Changing an antibody Fv against a RelE/ParE family toxin

The target is a bacterial type II toxin-antitoxin system toxin of the RelE/ParE family.

Target sequence: MTYQIEYTESAIDDIAYFKKYERVLIVTAIEEQLTYEPIREVRNRKPMGANALARWEVRVGKYRIFYDVEVLDRVVLIKAVGWKAHNTLYIRGKEYPL

Starting Fv, numbered sequentially along each chain: VH: QVQLQESGPGLVKPSETLSLTCTVSGFSVSYNYWHWVRQAPGKGLEWLGVIKPFGVTRYNTPFTSRLTISVDTSKNQFSLKLSSVTAADTAVYYCARESNTTLEHWGQGTLVTVSS VL: EIVLTQSPDFQSVTPKEKVTITCRASQSVSDDLHWYQQKPDQSPKLLIKHASTLESGIPSRFSGSGSGTDFTLTINSLEAEDAATYYCQQMYRRPFTFGQGTKLEIK

Modelled complex:
């Protein structure tokens, strides 16, 4: 079972904040990590608790990708993309409280 | 109401570059999954490649050195260029949109003949 | 590369009969196997997605089954308009591949 990766307008803007090289790395990692079994919990991929960003998180180095899964439509919807520095989440350069 | 329409020269000389355009209406070309598929006369379907959101491309192995797929957001189009063509590249070329991990919307196809 | 082998290559069929077309994958494709109908001088048309889900607007006489490596397209009561070539396609792993096609003709 494979999933199509889709992006919200907000996630598109989040990704656009990164340098071109980083955008390619992030988008490639999203495809590699989330095309198969996006709802299976592993070390770097976990369900989120009560959270305004998304129901799932995947970690790729310093990057944090927040997504929902629509199993019936075979869609992974990327809701937000940020990075972690000094134990703080940033989205488009602004601190996001968790 | 998604509509796809292929356009380009129907005749291309050997060793030259085949260039096709798919015009998209009813949907933005941006941030979608756009495929090219071809069918040689009397033969089956062959997947050529896809362009994904953020310009990420994936090509079928035999075409990795000859094929370029790109998007033109200003014209709401995506394109195929296939360099160094031979008679083996004679085919009907289809553009298609991926939805729900399937090729749900197809253009009408355009025949390209490679001949001197 | 995942090779899809259809059977039969060609079949001549009487209206109202049941038709079965098989597709065998060289390795597992899970349920990411889709069926297309192509009439002469037309583009392919999606019939069945994910092995067994009927595409919107497709007549209920069409059905699909299978998972892994063995898949079947069934037309329960063939109509004259069903004369076409049928292709299976996998989109489990790149490169995405098609079966060689099955041509159905009406007697």
């Amino acid at each position: 079972m494979t999933y199509q990766i889709e992006y919200t307008e907000s996630a598109i803007d989040d990704i656009a904040y990164f340098k071109k090289y980083e955008r390619v790395l992030i988008v490639t990692a999203i495809e590699e990590q989330l095309t198969y079994e996006p709802i299976r919990e592993v070390r770097n991929r976990k369900p989120m608790g009560a959270n305004a960003l998304a129901r799932w998180e995947v970690r790729v180095g310093k990057y944090r990708i927040f997504y929902d899964v629509e199993v019936l439509d075979r869609v992974v919807l990327i809701k937000a993309v940020g990075w972690k520095a000094h134990n703080t989440l940033y989205i488009r350069g602004k601190e996001y409280p968790l | 109401q998604v509509q796809l329409q292929e356009s380009g020269p129907g005749l291309v000389k050997p060793s030259e570059t085949l260039s096709l355009t798919c015009t998209v209406s009813g949907f933005s070309v941006s941030y979608n999954y756009w495929h090219w598929v071809r069918q040689a006369p009397g033969k089956g379907l062959e997947w050529l490649g896809v362009i994904k959101p953020f310009g990420v491309t994936r090509y079928n192995t035999p075409f990795t050195s000859r094929l370029t797929i790109s998007v033109d957001t200003s014209k709401n189009q995506f394109s195929l260029k296939l360099s160094s063509v031979t008679a083996a590249d004679t085919a009907v070329y289809y553009c298609a949109r991926e939805s729900n991990t399937t090729l749900e919307h197809w253009g009408q196809g355009t025949l390209v003949t490679v001949s001197s | 590369e995942i090779v899809l082998t259809q059977s039969p290559d060609f079949q001549s069929v009487t209206p109202k009969e049941k038709v079965t077309i098989t597709c065998r994958a060289s390795q597992s494709v899970s349920d990411d196997l889709h069926w297309y109908q192509q009439k002469p001088d037309q583009s392919p048309k999606l019939l069945i997605k994910h092995a067994s889900t009927l595409e919107s607007g497709i007549p209920s006489r069409f059905s699909g089954s299978g998972s892994g490596t063995d898949f079947t397209l069934t037309i329960n009561s063939l109509e004259a308009e069903d004369a076409a070539t049928y292709y299976c396609q996998q989109m489990y792993r790149r490169p995405f591949t098609f079966g060689q096609g099955t041509k159905l003709e009406i007697k």

All structures and outcomes here are computed predictions, not measurements.

Which direction does predicted affinity move with light-chain Y92V? Sharply downward from the starting design, our first reference. The tyrosine packs against target T2 and Y36, and its backbone hydrogen-bonds to Y36. With valine, no reliable bound arrangement emerges. Valine keeps the backbone groups, so the loss of the large ring is the likelier cause.

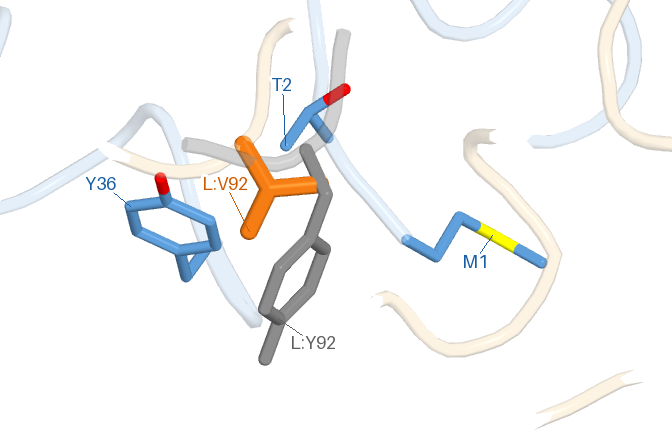
Light-chain Y92V, with the old side chain gray, the new one orange, and target M1, T2 and Y36 blue. Each close-up shows one of several predicted models, with close polar atoms joined by dashes; the text follows the consensus of the predictions, so the two can differ.

Could heavy-chain F54V weaken the interaction with the target? Yes, it is predicted to weaken it greatly. The phenylalanine rests on a hydrophobic patch formed by target Y7, I12, I15 and V27, whereas the variant cannot be placed with confidence. Valine is also hydrophobic, but probably too short to span this patch.

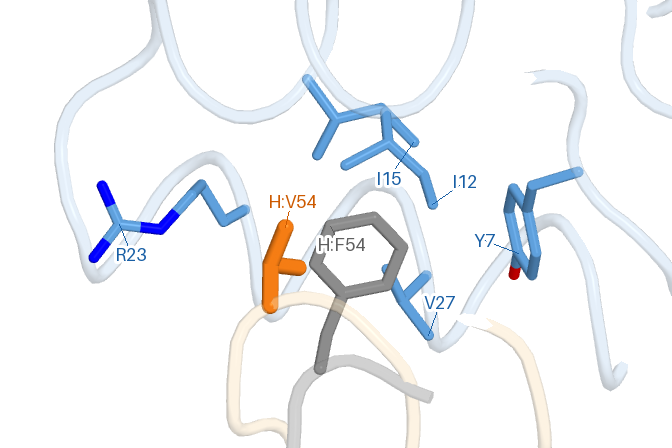
Heavy-chain F54V beside target Y7, I12, I15, R23 and V27.

Is light-chain D32G an improvement over the reference? No, it is a large step backward in predicted binding. The aspartate lies against target M1 and T2 and hydrogen-bonds to both backbones. It also makes a further hydrogen bond to T2 and a salt bridge with target R74. Glycine has no side chain to support this network, which may explain why no convincing complex appears.

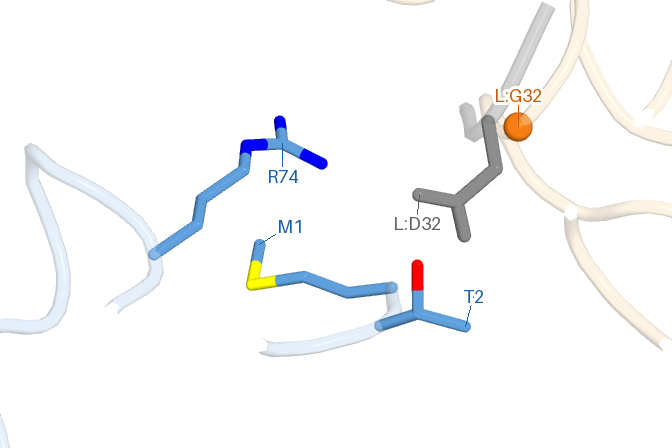
Light-chain D32G with target M1, T2 and R74.

Does binding get worse or better with heavy-chain V29I? Worse, according to the prediction. Neither valine nor isoleucine keeps a steady contact with the target, so the contacts do not explain this result.

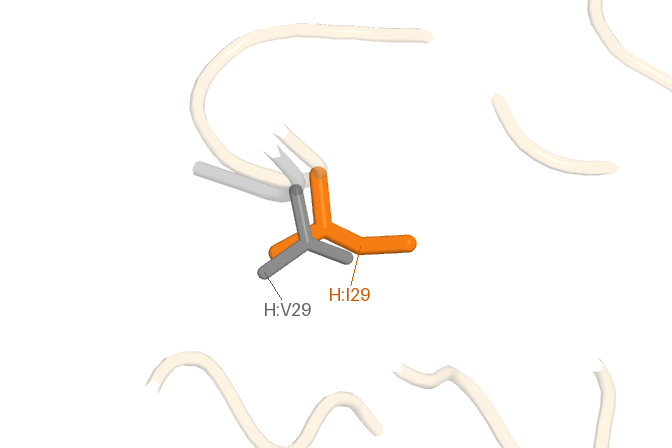
Heavy-chain V29I, with no target residue near enough to draw.

Which way does light-chain D32I move the expected affinity? Far downward. Isoleucine offers nonpolar bulk but cannot reproduce the aspartate's hydrogen bonds or its pairing with target R74. The binding geometry becomes uncertain, suggesting that bulk alone does not serve here.

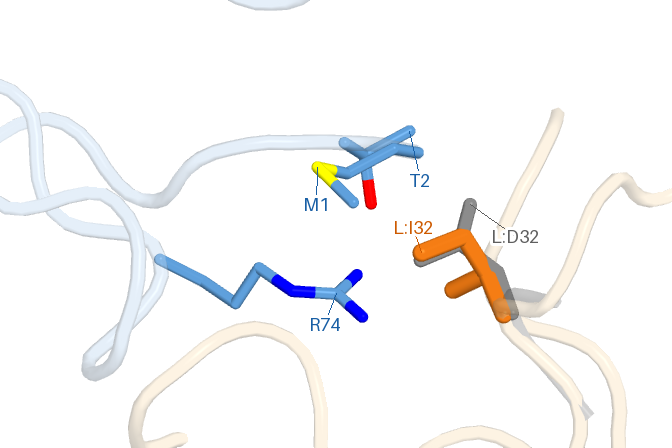
Light-chain D32I laid onto the reference's pose, with target M1, T2 and R74.

Could light-chain R94Y weaken the interaction? Unlikely; it is predicted to strengthen it. The arginine forms a salt bridge with target E31, while the tyrosine only grazes that residue, and light-chain Y92 loses its packing against target T2. These losses do not explain the gain. One possibility is that the arginine is surplus charge, since heavy-chain K52 and R58 also pair with E31 in the starting design. The change is carried forward into a new reference.

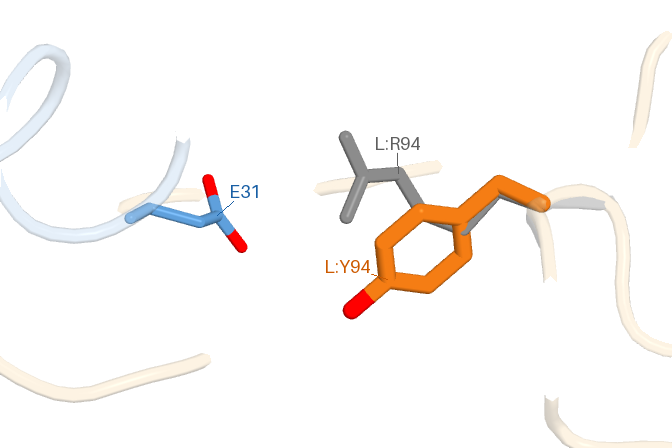
Light-chain R94Y beside target E31.

Is heavy-chain Y33L an improvement over this reference? No, predicted binding takes a long step backward. The tyrosine packs against target Q4 and I5 and hydrogen-bonds to the I5 backbone, while leucine retains only the Q4 packing. The backbones of heavy-chain N100 and T101 gain hydrogen bonds to Q4, but these apparently cannot make up for losing the hold on I5.

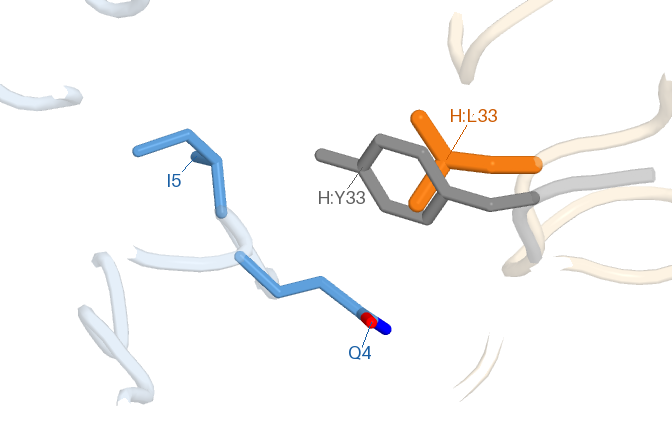
Heavy-chain Y33L with target Q4 and I5.

Does binding get worse or better with heavy-chain Y33K? Most likely neither, as the prediction is about level. Lysine gives up the contacts with target Q4 and I5 and forms a salt bridge with target E31. Heavy-chain F54 trades target Y7 for R23, heavy-chain V56 meets target V24, and the backbone of heavy-chain N100 bonds to Q4. The new interactions seem to offset the lost ones, and the reference keeps its tyrosine.

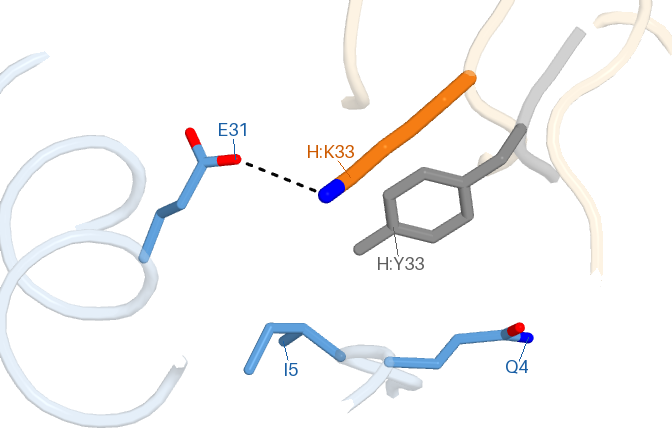
Heavy-chain Y33K with target Q4, I5 and E31.

In which direction does computed affinity move with heavy-chain T101Y? Steeply downward. The small threonine fits against target Y3 and Q4, and the tyrosine variant has no trustworthy placement. Its ring may be too large for that space.

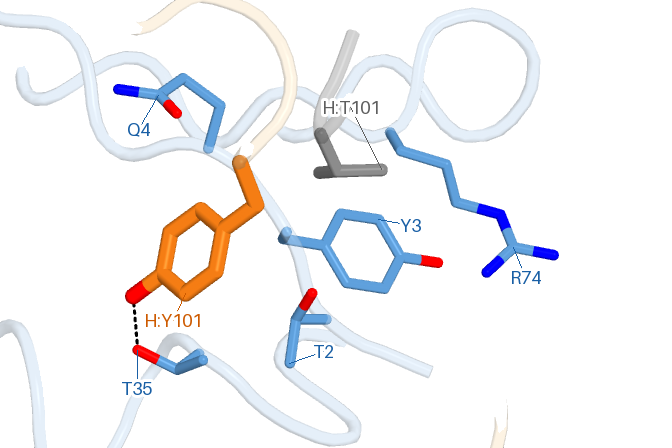
Heavy-chain T101Y among target T2, Y3, Q4, T35 and R74.

Could light-chain D32Y weaken the interaction? Yes, the predicted weakening is severe. The aspartate's network with target M1, T2 and R74 gives way to a poorly defined complex. Tyrosine can form hydrogen bonds, but it is uncharged and probably holds its hydroxyl too far out to reach the same partners.

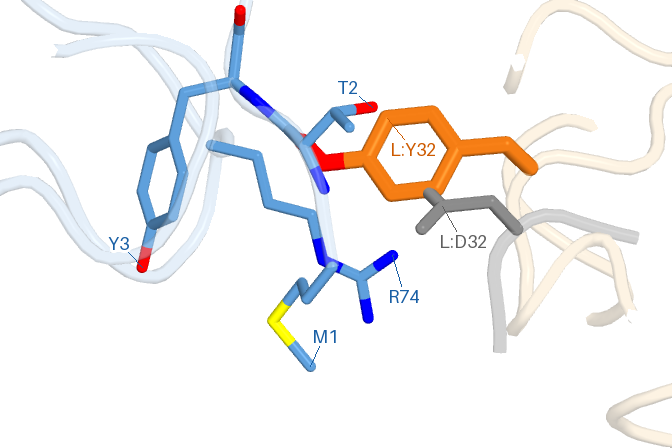
Light-chain D32Y with target M1, T2, Y3 and R74.

Does heavy-chain F54K improve on the reference? No, it is a major setback for modelled binding. The ring that covers target Y7, I12, I15 and V27 is gone, and no dependable bound structure results. Lysine reaches farther than valine but brings a charge to a largely nonpolar surface. Together, the two changes suggest that this patch needs both breadth and hydrophobicity.

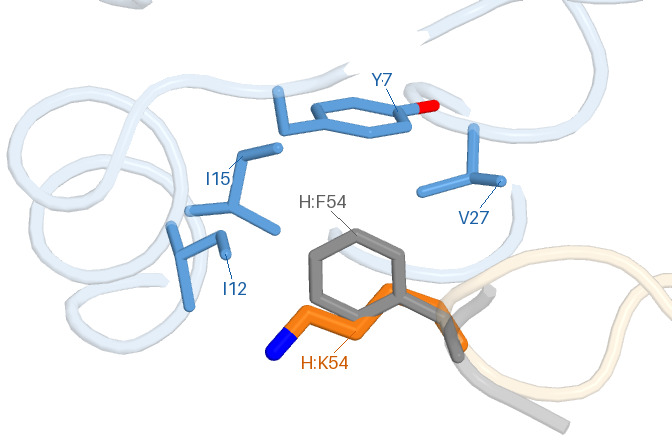
Heavy-chain F54K beside target Y7, I12, I15 and V27.

Is binding worse or better with light-chain H50D? Much worse, by prediction. The histidine lies against target R74, and although aspartate could in principle pair with that arginine, the variant's position on the target is unresolved. Light-chain D31 and D32 already pair with R74, so a third carboxylate may crowd like charges together while removing useful ring packing.

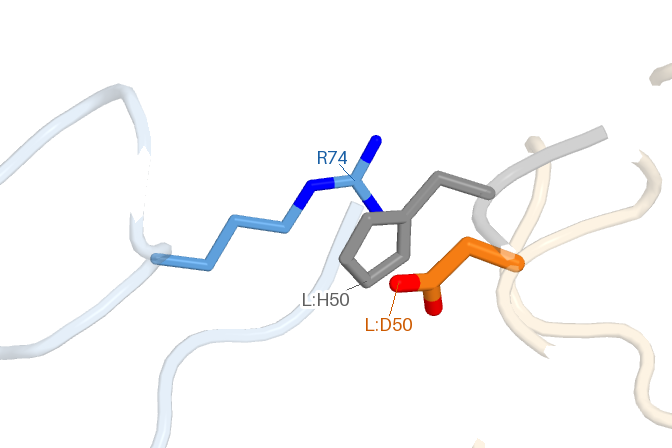
Light-chain H50D beside target R74.

Where does predicted affinity go with light-chain D32A? A long way down. Alanine cannot make the aspartate's polar contacts with target M1, T2 and R74, and again no credible complex emerges. So small a residue is unlikely to clash, which points to the missing carboxylate as the problem.

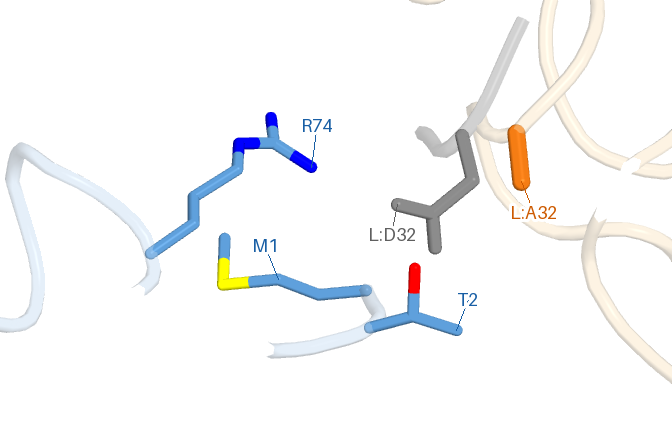
Light-chain D32A with target M1, T2 and R74.

Could heavy-chain E98Q weaken the interaction? Unlikely; the prediction is for stronger binding. The glutamate hardly reaches target Q4, whereas glutamine packs against it and hydrogen-bonds to it. The backbones of heavy-chain N100 and T101 also gain bonds to Q4, and light-chain Y92 regains its packing against target T2. An amide of nearly the same size can donate hydrogen bonds as well as accept them, and it plausibly costs less to bury than a charge. This change joins light-chain R94Y in the reference.

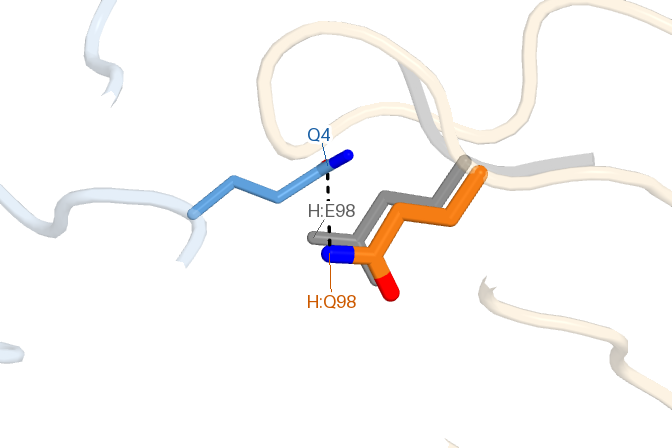
Heavy-chain E98Q beside target Q4.

Is light-chain D32W an improvement over the updated reference? No, expected binding falls far behind. Here the aspartate touches target M1 and T2, hydrogen-bonds to the side chain and backbone of T2, and pairs with target R74. Tryptophan leaves the binding mode in doubt. Its size may hurt, but what it shares with the other replacements at this position is the lack of a carboxylate.

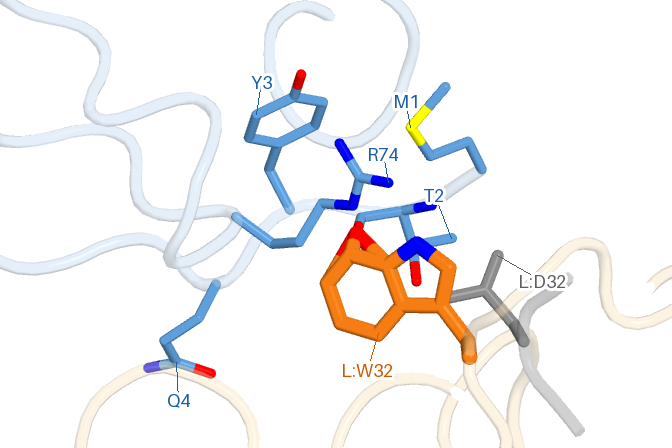
Light-chain D32W among target M1, T2, Y3, Q4 and R74.

With heavy-chain Q98 in place, does binding get worse or better with heavy-chain Y33L? Worse in the prediction, though by less than before. Leucine again keeps the packing against target Q4 and loses both contacts with I5, while heavy-chain F54 parts from target Y7. Heavy-chain V56 now touches target V27, and target E31 gains a salt bridge from heavy-chain R58 and a hydrogen bond from light-chain Y94. Even so, these additions appear insufficient when the side chain itself, unlike tyrosine or lysine, makes no polar link.

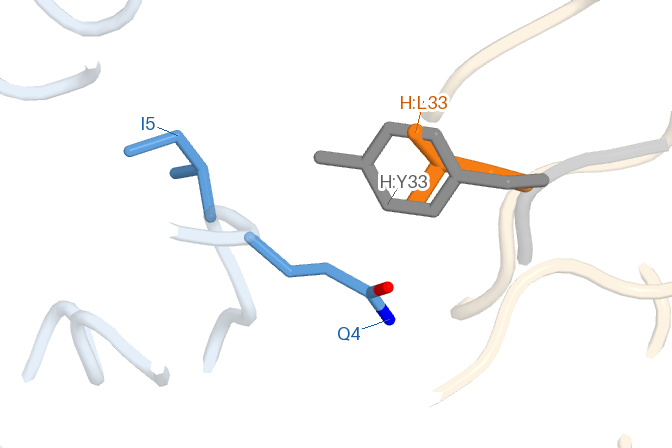
Heavy-chain Y33L beside target Q4 and I5.

Which direction does modelled affinity move with heavy-chain P53W? Strongly downward. Proline touches target Y7, while tryptophan spreads over target E6, Y7 and I12 and hydrogen-bonds to the I5 backbone. Heavy-chain V56 also gains contact with target V27, and light-chain Y94 bonds to target E31. However, heavy-chain Y33 loses its packing against I5, and heavy-chain N100 loses its bond to the backbone of target D73. The bulky ring may displace better interactions, or the loop may depend on proline's rigidity.

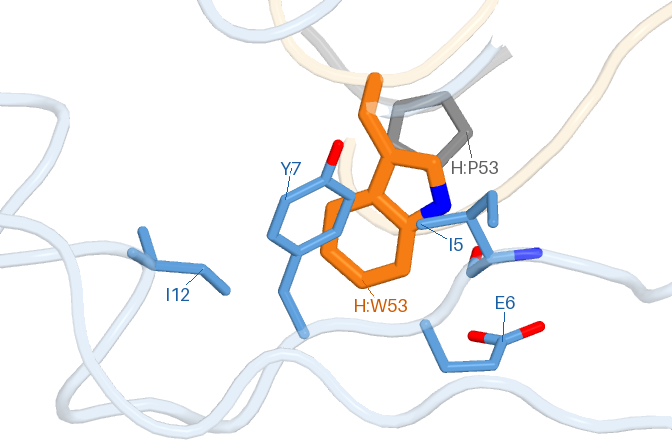
Heavy-chain P53W with target I5, E6, Y7 and I12.

The best design overall carries light-chain R94Y and heavy-chain E98Q. Its interface is modelled with confidence, and it is predicted to bind far better than the starting design.

Final sequence: VH: QVQLQESGPGLVKPSETLSLTCTVSGFSVSYNYWHWVRQAPGKGLEWLGVIKPFGVTRYNTPFTSRLTISVDTSKNQFSLKLSSVTAADTAVYYCARQSNTTLEHWGQGTLVTVSS VL: EIVLTQSPDFQSVTPKEKVTITCRASQSVSDDLHWYQQKPDQSPKLLIKHASTLESGIPSRFSGSGSGTDFTLTINSLEAEDAATYYCQQMYRYPFTFGQGTKLEIK

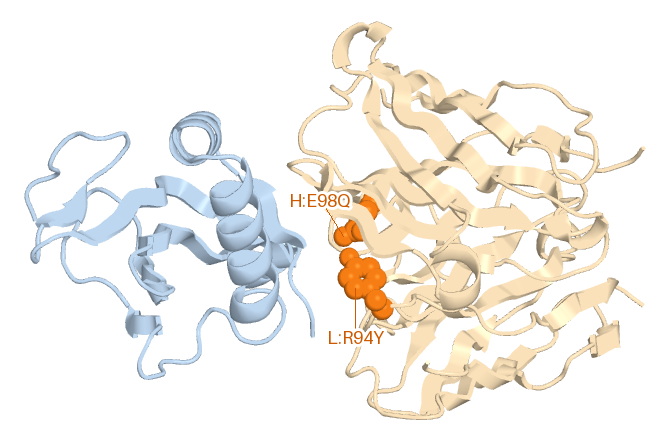
The whole final complex, with the target pale blue, the binder pale orange, and the side chains changed by light-chain R94Y and heavy-chain E98Q as orange spheres.

Against this target, the predictions favor a compact carboxylate at light-chain 32, facing target M1, T2 and R74, and a broad hydrophobic ring at heavy-chain 54, covering target Y7, I12, I15 and V27. They also favor tyrosine at light-chain 92 against target T2 and Y36, and histidine at light-chain 50 against R74. Around target Q4 and I5, they prefer a neutral amide at heavy-chain 98, a small threonine at heavy-chain 101, and a side chain that makes a polar link at heavy-chain 33: tyrosine, or about equally lysine reaching to target E31. Near E31, heavy-chain K52 keeps its salt bridge, while light-chain 94 fares better as tyrosine than as arginine.

The predictions argue against removing the light-chain 32 carboxylate, adding another acid at light-chain 50, or giving up the rings at heavy-chain 54 and light-chain 92. On the heavy chain, they also disfavor leucine at 33, large aromatics at 53 and 101, and even the mild V29I change. Extra contacts alone do not ensure better predicted binding, particularly when existing ones are lost along the way.